Side-chain substitutions in a minibinder against a CBS domain protein

The starting design was a helical minibinder of 86 residues, modelled with its second helix lying against a CBS domain-containing protein from Pseudomonadota. All structures and outcomes described here were computed from predicted models of the interface, and none was measured.

Target sequence, possibly one domain of the protein: MTNRRLADILGDQRLLALREHAPVREACQCMWERRKGSVLVIDQDSRLIGIFTGRDAVRVLAEGKSADATPLIEAMTPNPVTARPAASAVDALRTMSDRGIRHLPVVENHTIFGVVSRNDFKGMEIDRLDEDDHLSECLR

Starting binder sequence: SPATPEQRREQEAIAREVEGLARMLLRKLERGELSEDNMDTMEYLVINYLVYESAASASRRLKDLLREIVRYILAYLREKAARERQ

Predicted structure:
């Protein structure tokens, strides 16, 4: 494990955030387009109030809710655990493991710096369907 | 207006491909082969499905298959959380 700070891992990450009344489908579209496993949920003052993750998307489907009709405030994980940008990667991984979370918002003094995911520490991308080559050939 | 024959063939081909992937994932989960990669794959499939849900491209069969996968994963996560508490 490297001794990196979260700020170093984030670099110049472009934030993916949506307002609390935005529909779940919009969050899923953004996650798909940006290849991200989560979307931050903010209020009108751009304060972090929640996070919408792939796990939350699974819950939306399992509960039979409409992605168009369900606002993020109803589907998100509210008041998520956060870390500071000066926190070490090791401590962040420990927190994520202890809390059973895969996405950790990085916030300090009401400023949102970004989100680290478990894949950020492994170098993996969320778009990893090993069967994509198989799927492409079948579509031909 | 109704889809052209070409558009219907394309939609059906895509649905078959996604359904096949979902079946492979479900088979892995039923065999107790749950991994972090399987969780990532499931979340990706669900995100993709929720993008298309209202576009009339999703079939009832695909929806039912995804619900089975989700049900299996949620049961696993509930069992895991219970062990960690007690």
């Amino acid at each position: 494990m490297t001794n990196r700070r979260l700020a170093d891992i984030l670099g110049d990450q472009r934030l993916l955030a949506l307002r609390e009344h935005a529909p779940v489908r919009e969050a899923c579209q953004c996650m798909w387009e940006r290849r991200k496993g989560s979307v931050l949920v903010i209020d009108q003052d751009s304060r972090l109030i929640g996070i919408f993750t792939g796990r939350d998307a699974v819950r939306v489907l399992a509960e039979g809710k409409s992605a168009d009709a369900t606002p993020l405030i109803e589907a998100m994980t509210p008041n998520p655990v956060t870390a500071r940008p000066a926190a070490s990667a090791v401590d962040a991984l420990r927190t994520m493991s202890d809390r059973g979370i895969r996405h950790l918002p990085v916030v300090e003094n009401h400023t949102i710096f970004g989100v680290v995911s478990r894949n950020d520490f492994k170098g993996m991308e969320i778009d990893r369907l090993d069967e994509d080559d198989h799927l492409s050939e079948c579509l031909r | 207006s109704p889809a052209t024959p070409e558009q219907r063939r394309e939609q059906e081909a895509i649905a078959r491909e996604v359904e096949g992937l979902a079946r492979m994932l479900l088979r892995k989960l039923e065999r107790g082969e749950l991994s972090e990669d399987n969780m990532d794959t499931m979340e990706y499939l669900v995100i993709n499905y929720l993008v298309y849900e209202s576009a009339a491209s999703a079939s009832r069969r695909l929806k039912d298959l995804l619900r089975e996968i989700v049900r299996y994963i949620l049961a696993y996560l509930r069992e895991k959380a219970a062990r960690e508490r007690q």

The binder's Met42, Val46, Ile47, Tyr49 and Leu50 covered a largely nonpolar target surface formed by Cys28, Met31, Ala57, Val58, Leu61 and Ala67, while its Tyr44 and Asn48 rested against target Trp32. Polar contacts lay at either end: binder Glu36 and Asp40 formed salt bridges with target Arg102, and binder Ser54 hydrogen-bonded to target Arg25 and Asp68. Each variant was made from and compared with the working design, the best one up to that point.

The first variant, Val51Ser with Ser54Pro, was predicted to be neutral and was not kept. Serine preserved the valine's packing against target Cys28 and Gln29, and its backbone hydrogen bond went to Gln29 instead of Arg25. Proline lost the hydrogen bonds of Ser54 and only grazed target Asp68. New contacts, from binder Leu50 to target Arg25 and binder Arg67 to target Leu61, may have compensated.

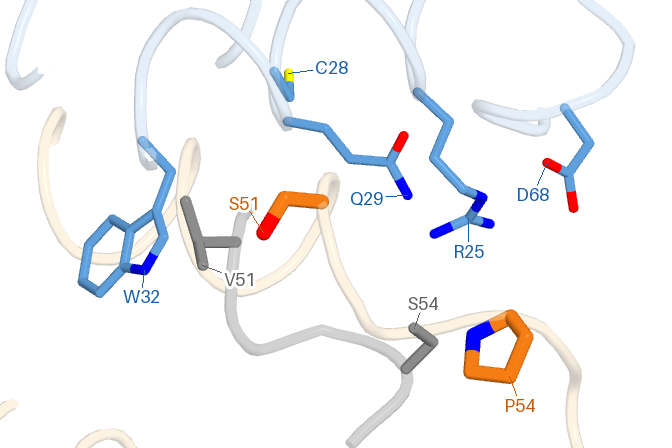
Val51Ser and Ser54Pro near target Arg25, Cys28, Gln29 and Asp68, with old side chains in gray, new ones in orange and target residues in blue. These views use one predicted model apiece and draw its polar contacts as dashes; the text follows the consensus of the predictions, so the two can differ.

With Val18Trp and Val46Met, computed binding went down sharply. Val46 had nestled against target Ala57, Val58 and Leu61, whereas Val18, in the first helix, had made no lasting contact. The variant could not be placed reliably on the target. Methionine may have been too long for the valine's site, or tryptophan may have disturbed the binder's fold.

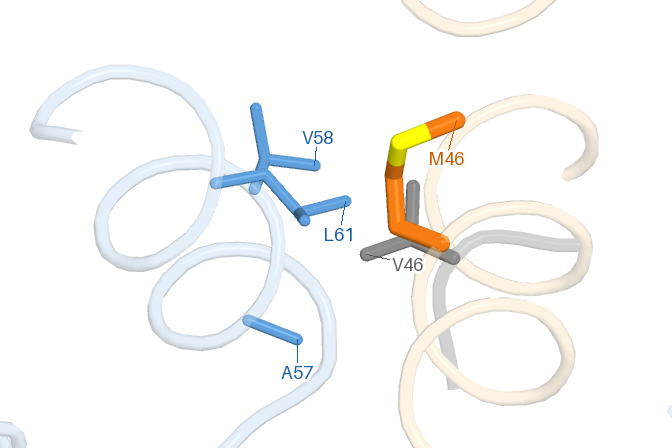
Val46Met beside target Ala57, Val58 and Leu61.

The variant carrying Glu17Tyr and Met42Trp was predicted to bind much more weakly. Tryptophan lost the methionine's contact with target Val58. Tyr17, at a previously unengaged position in the first helix, reached target Leu135 and Leu139, and binder Leu21 also met Leu135. These contacts lay outside the original patch, suggesting that the binder had settled into a less favorable position.

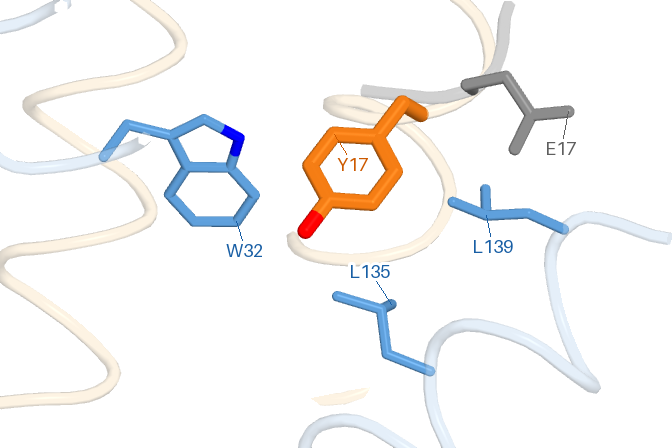
Glu17Tyr with target Trp32, Leu135 and Leu139, the old binder overlaid on the new pose.

Val51Pro with Leu66Phe was predicted to be deleterious. Pro51 retained the contacts with target Arg25, Cys28 and Gln29, and Phe66, in the third helix, still lay against target Leu61. Packing was even gained elsewhere, so the contacts did not explain the loss. Proline lacks the amide hydrogen used in helical hydrogen bonding and may have strained the second helix.

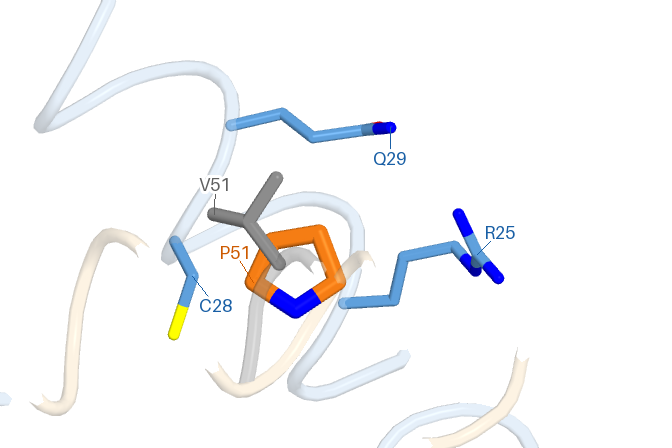
Val51Pro beside target Arg25, Cys28 and Gln29.

Computed binding fell steeply with Met24Phe and Leu50Asp. Met24 had no regular contact with the target, but Leu50 had sat among target Cys28, Ala57 and Ala67. No dependable pose emerged for the variant. Burying a carboxylate among nonpolar groups strips away its water without supplying a partner, a plausible cause here, although Phe24 could also have contributed.

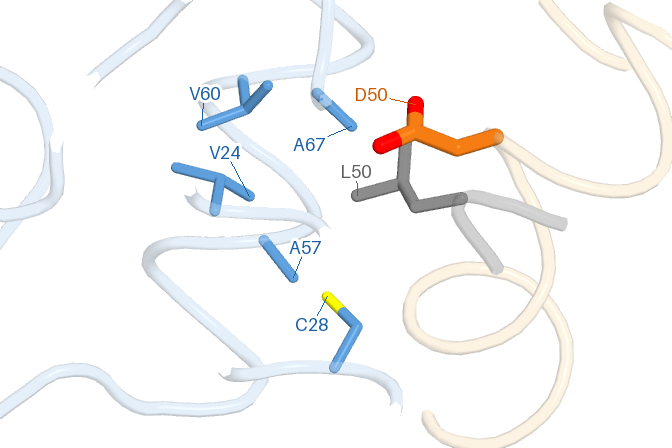
Leu50Asp among target Val24, Cys28, Ala57, Val60 and Ala67, the variant overlaid on the earlier design's pose.

Glu43Asp together with Glu53Phe was predicted to be strongly deleterious. Within the second helix, Glu43 had leaned on target Gly54, and Glu53 had hydrogen-bonded to the backbone of target Ala67. Aspartate has a shorter reach and phenylalanine has no side-chain group for that bond, but the variant's placement was too uncertain to show which mattered.

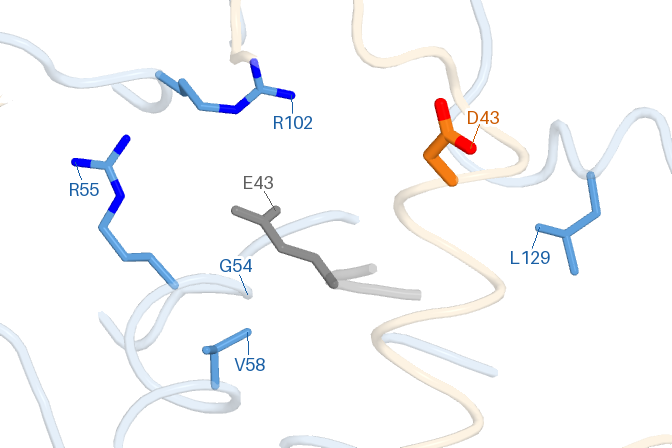
Glu43Asp near target Gly54, Arg55, Val58 and Arg102, the variant overlaid on the earlier design's pose.

Leu21Arg and Ile47Phe gave a variant predicted to bind far more weakly. Ile47 had fitted against target Cys28 and Met31, while Leu21 had no steady partner on the target. The model again found no convincing arrangement. An aromatic ring may have overfilled the space at position 47, though a charge at position 21 could also have unsettled the binder.

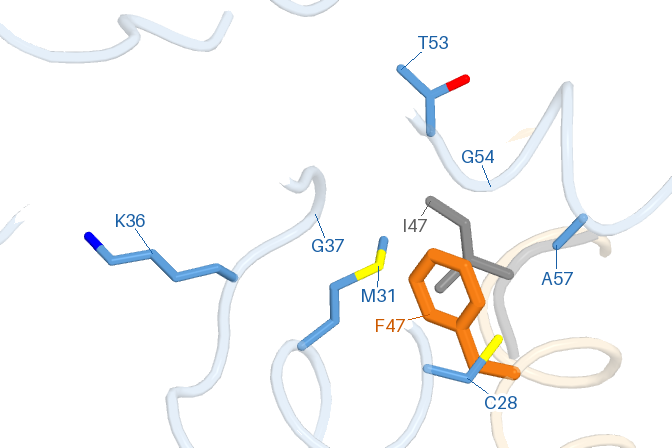
Ile47Phe near target Cys28, Met31, Gly54 and Ala57.

When Leu21His was paired with Met42Trp, computed binding went down. The binder shifted, His21 met target His134, and Trp42 failed to keep the contact with target Val58. Both variants containing Trp42 had thus lost that contact, which suggested that the broad, rigid indole was a poor replacement for flexible methionine.

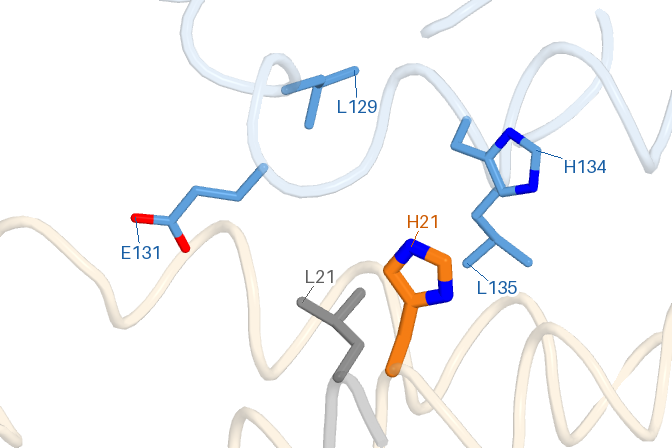
Leu21His near target Leu129, Glu131, His134 and Leu135.

The combination of Met24Arg and Glu53Phe was predicted to bind more weakly. Position 24 remained out of contact, Phe53 gave up the hydrogen bond to target Ala67 without replacing it, and the binder moved on the target. Phenylalanine at this polar edge was a reasonable suspect, but it had not been tested alone.

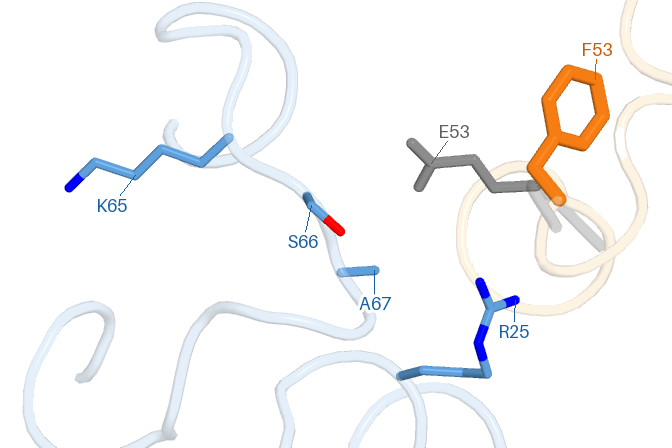
Glu53Phe near target Arg25, Lys65, Ser66 and Ala67.

Glu53Gln with Ser54Arg left computed binding essentially unchanged, and the starting sequence remained the working design. Gln53 only brushed target Ala67, so the hydrogen bond there appeared dispensable in this setting. Arg54 traded the serine's hydrogen bonds for a salt bridge with target Asp68, but also approached the positive target Arg25. Attraction and repulsion may have roughly cancelled.

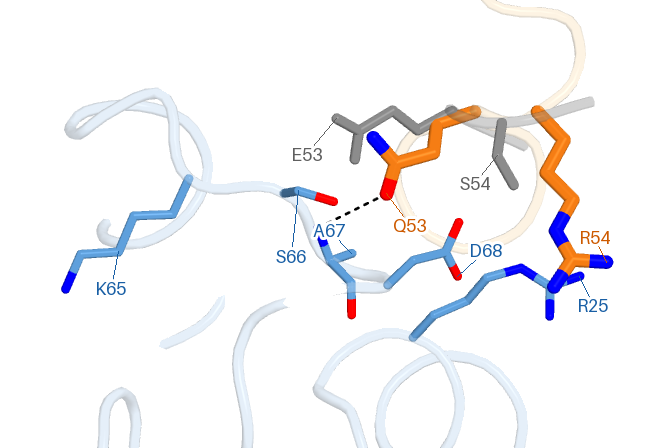
Ser54Arg and Glu53Gln near target Arg25, Ala67 and Asp68.

Asp40Tyr and Leu74Phe were predicted to be neutral as a pair and were not carried forward. Tyrosine replaced the salt bridge to target Arg102 with packing against the same residue, perhaps a fair exchange, since aromatic rings associate well with arginine. In the third helix, Phe74 made only glancing contact with target Ala62, as leucine had.

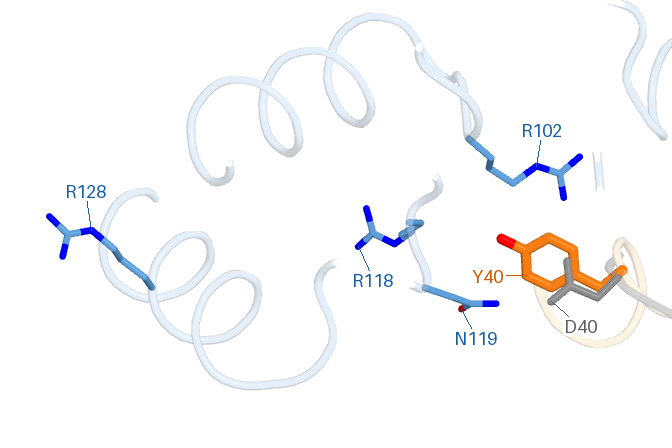
Asp40Tyr near target Arg102, Arg118, Asn119 and Arg128.

The variant with Leu50Phe and Ile69Ala was predicted to bind more tightly and became the working design. Phe50 kept the leucine's contacts with target Cys28, Ala57 and Ala67, extended to Val60 and Leu61, and made a backbone hydrogen bond to Arg25. Binder Val51 also gained contact with target Trp32, and binder Arg67 with target Leu61. Position 69 stayed off the interface. Fuller occupation of the nonpolar pocket was a likely explanation, although the effects of the two substitutions were not separated.

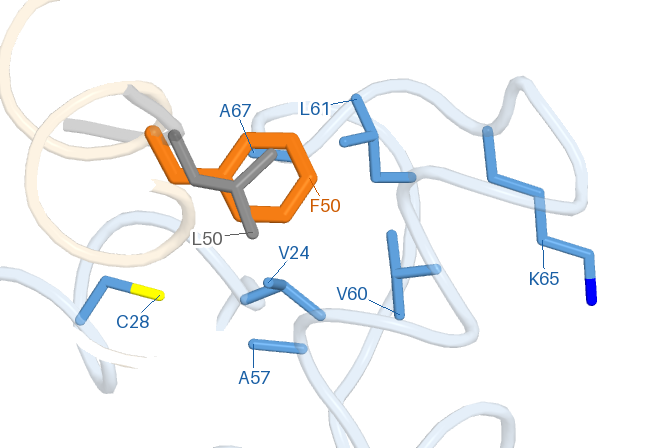
Leu50Phe among target Val24, Cys28, Ala57, Val60, Leu61 and Ala67.

On this background, Asn48Ile with Glu53Arg lowered computed binding greatly. Ile48 still lay against target Trp32, as asparagine had. Glu53 had formed a salt bridge with target Arg25 in the working design, whereas Arg53 found no stable partner, and binder Met42 also lost target Val58. Repulsion from Arg25 may have contributed, but so may the loss of the polar amide at position 48.

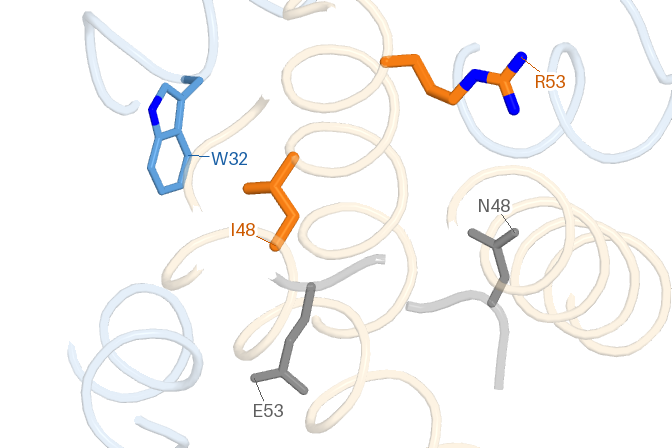
Glu53Arg and Asn48Ile with target Trp32, the old binder overlaid on the new pose.

Met42Tyr combined with Val70Arg was predicted to be deleterious. Tyr42 kept contact with target Val58 and Arg70 with target Ala62, but binder Arg67 lost its packing against target Leu61 and its hydrogen bond to that residue's backbone. Either larger side chain might have nudged the third helix away, and arginine also brought charge to a nonpolar surface.

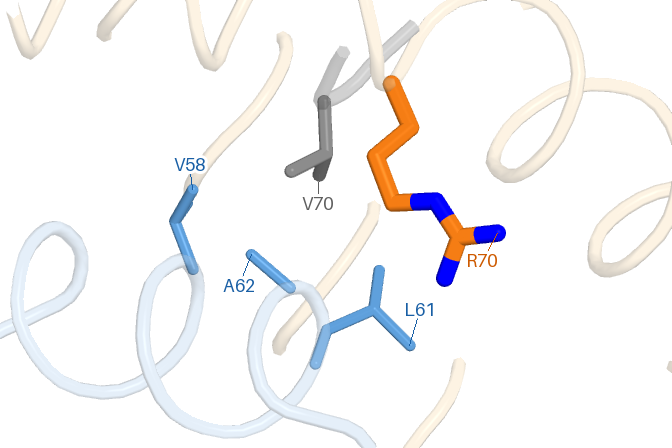
Val70Arg beside target Val58, Leu61 and Ala62.

With Leu26Lys and Ile47Val, computed binding went up by a large margin, and both substitutions entered the working design. Position 26, in the first helix, had no steady target contact before or after. Ile47 had touched target Cys28, Met31 and Trp32, while the smaller valine touched only Cys28. Elsewhere, binder Glu10 gained a salt bridge with target Arg35, and binder Ile14 and Met39 met target Trp32 and Val58 respectively, although binder Met42 and Arg67 lost contacts. Trimming position 47 may have let the binder reseat and engage its first helix, but Lys26 could have shared in the effect.

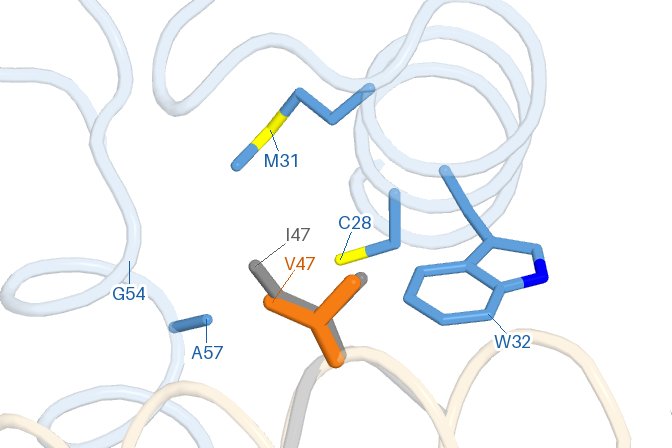
Ile47Val beside target Cys28, Met31 and Trp32.

Glu43Arg with Ser54Asn made little difference to computed binding and was not retained. Glu43 had contacted target Gly54, Arg55 and Val58 and hydrogen-bonded to the Arg55 backbone. Arginine stayed against Gly54 and Arg55, with its charge close to those of target Arg55 and Arg102. Asn54 touched target Arg25 without the serine's hydrogen bond. New packing between binder Tyr44 and target Leu139 may have offset these apparent costs.

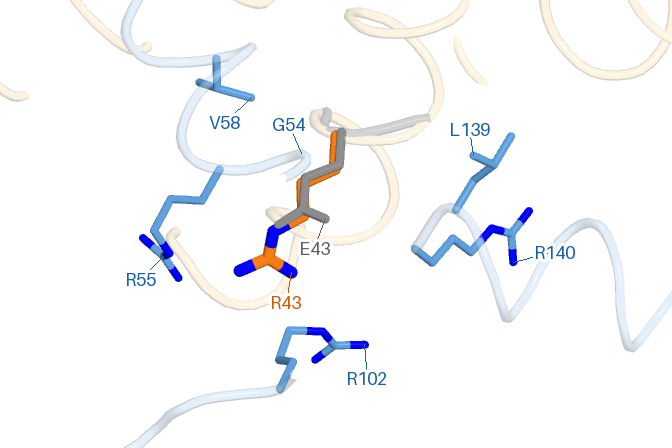
Glu43Arg near target Gly54, Arg55, Val58 and Arg102.

Tyr49Leu and Phe50Asp produced a variant predicted to bind much more weakly. Leu49 scarcely reached target Leu61, on which the tyrosine had rested. Asp50 kept contact with target Arg25, Cys28 and Ala67 but lost Val24, Ala57, Val60 and Leu61. Binder Tyr52 also lost its packing with target Trp32, and binder Ser54 its hydrogen bond to Arg25. As with Leu50Asp, a small charged residue seemed ill suited to this pocket.

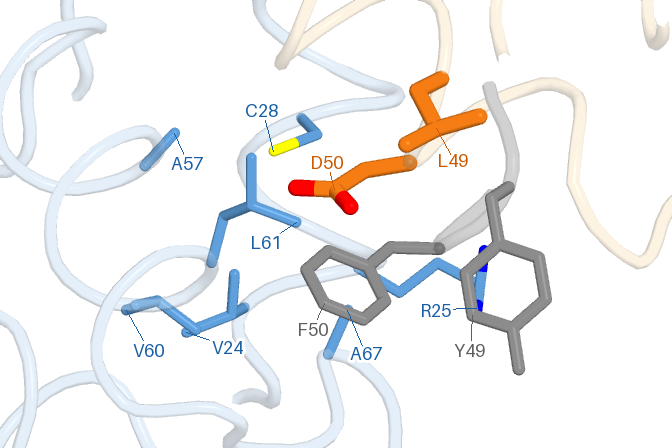
Phe50Asp and Tyr49Leu among target Val24, Cys28, Ala57, Val60, Leu61 and Ala67.

Asn48Arg with Glu53Asp was predicted to be strongly deleterious. Arg48 remained against target Trp32, and Asp53 formed a salt bridge and a backbone hydrogen bond with target Arg25, where Glu53 had by then been unengaged. Binder Glu36 and Glu43 gained salt bridges too. However, binder Glu10 lost target Arg35, and target Trp32 lost its contact with binder Ile14 and its hydrogen bond with binder Tyr52. The long arginine may have displaced the first helix, at a cost that the new salt bridges did not repay.

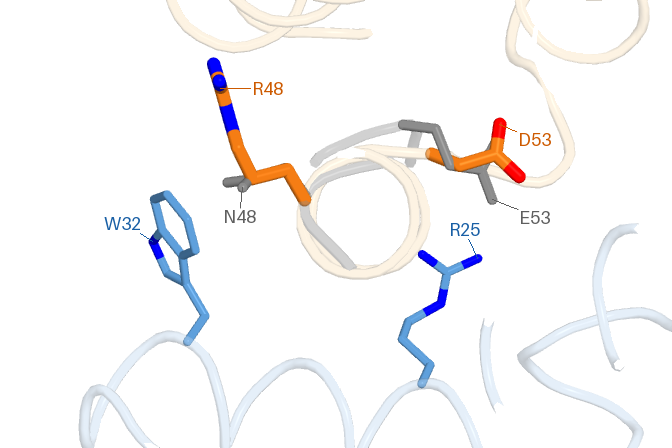
Asn48Arg and Glu53Asp beside target Arg25 and Trp32.

The best design overall carried Leu26Lys, Ile47Val, Leu50Phe and Ile69Ala. It was predicted to bind far more tightly than the starting design, and its interface was modelled with confidence.

Final binder sequence: SPATPEQRREQEAIAREVEGLARMLKRKLERGELSEDNMDTMEYLVVNYFVYESAASASRRLKDLLREAVRYILAYLREKAARERQ

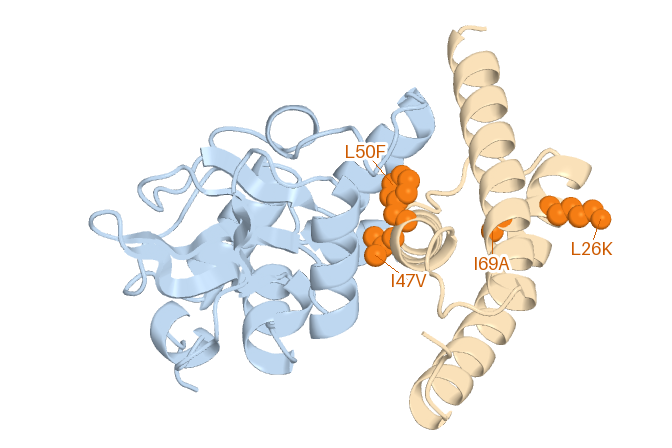
The whole final complex, with the target in pale blue, the binder in pale orange and the side chains that differ from the start as orange spheres.

The predictions favored a binder whose second helix presented a closely fitted nonpolar face. That meant phenylalanine at position 50, in the pocket lined by target Val24, Cys28, Ala57, Val60, Leu61 and Ala67, with compact valines at 46 and 47 and tyrosine at 49 against target Leu61. In the favored arrangement, binder Ile14, Tyr44, Asn48, Val51 and Tyr52 surrounded target Trp32, and the acidic binder Glu10 paired with target Arg35. Nonpolar Val70, Leu74 and Leu77 in the binder's third helix covered target Leu61 and Ala62.

Binder positions 40 and 54, at the edges, tolerated the changes tried, and added salt bridges did not guarantee tighter computed binding. The predictions disfavored variants with aspartate at 50, larger residues at 46 or 47, aromatic rings at 42, proline at 51, isoleucine or arginine at 48, arginine at 70, or phenylalanine, arginine or aspartate at 53. Because every substitution came with a partner, each of these preferences remained an inference.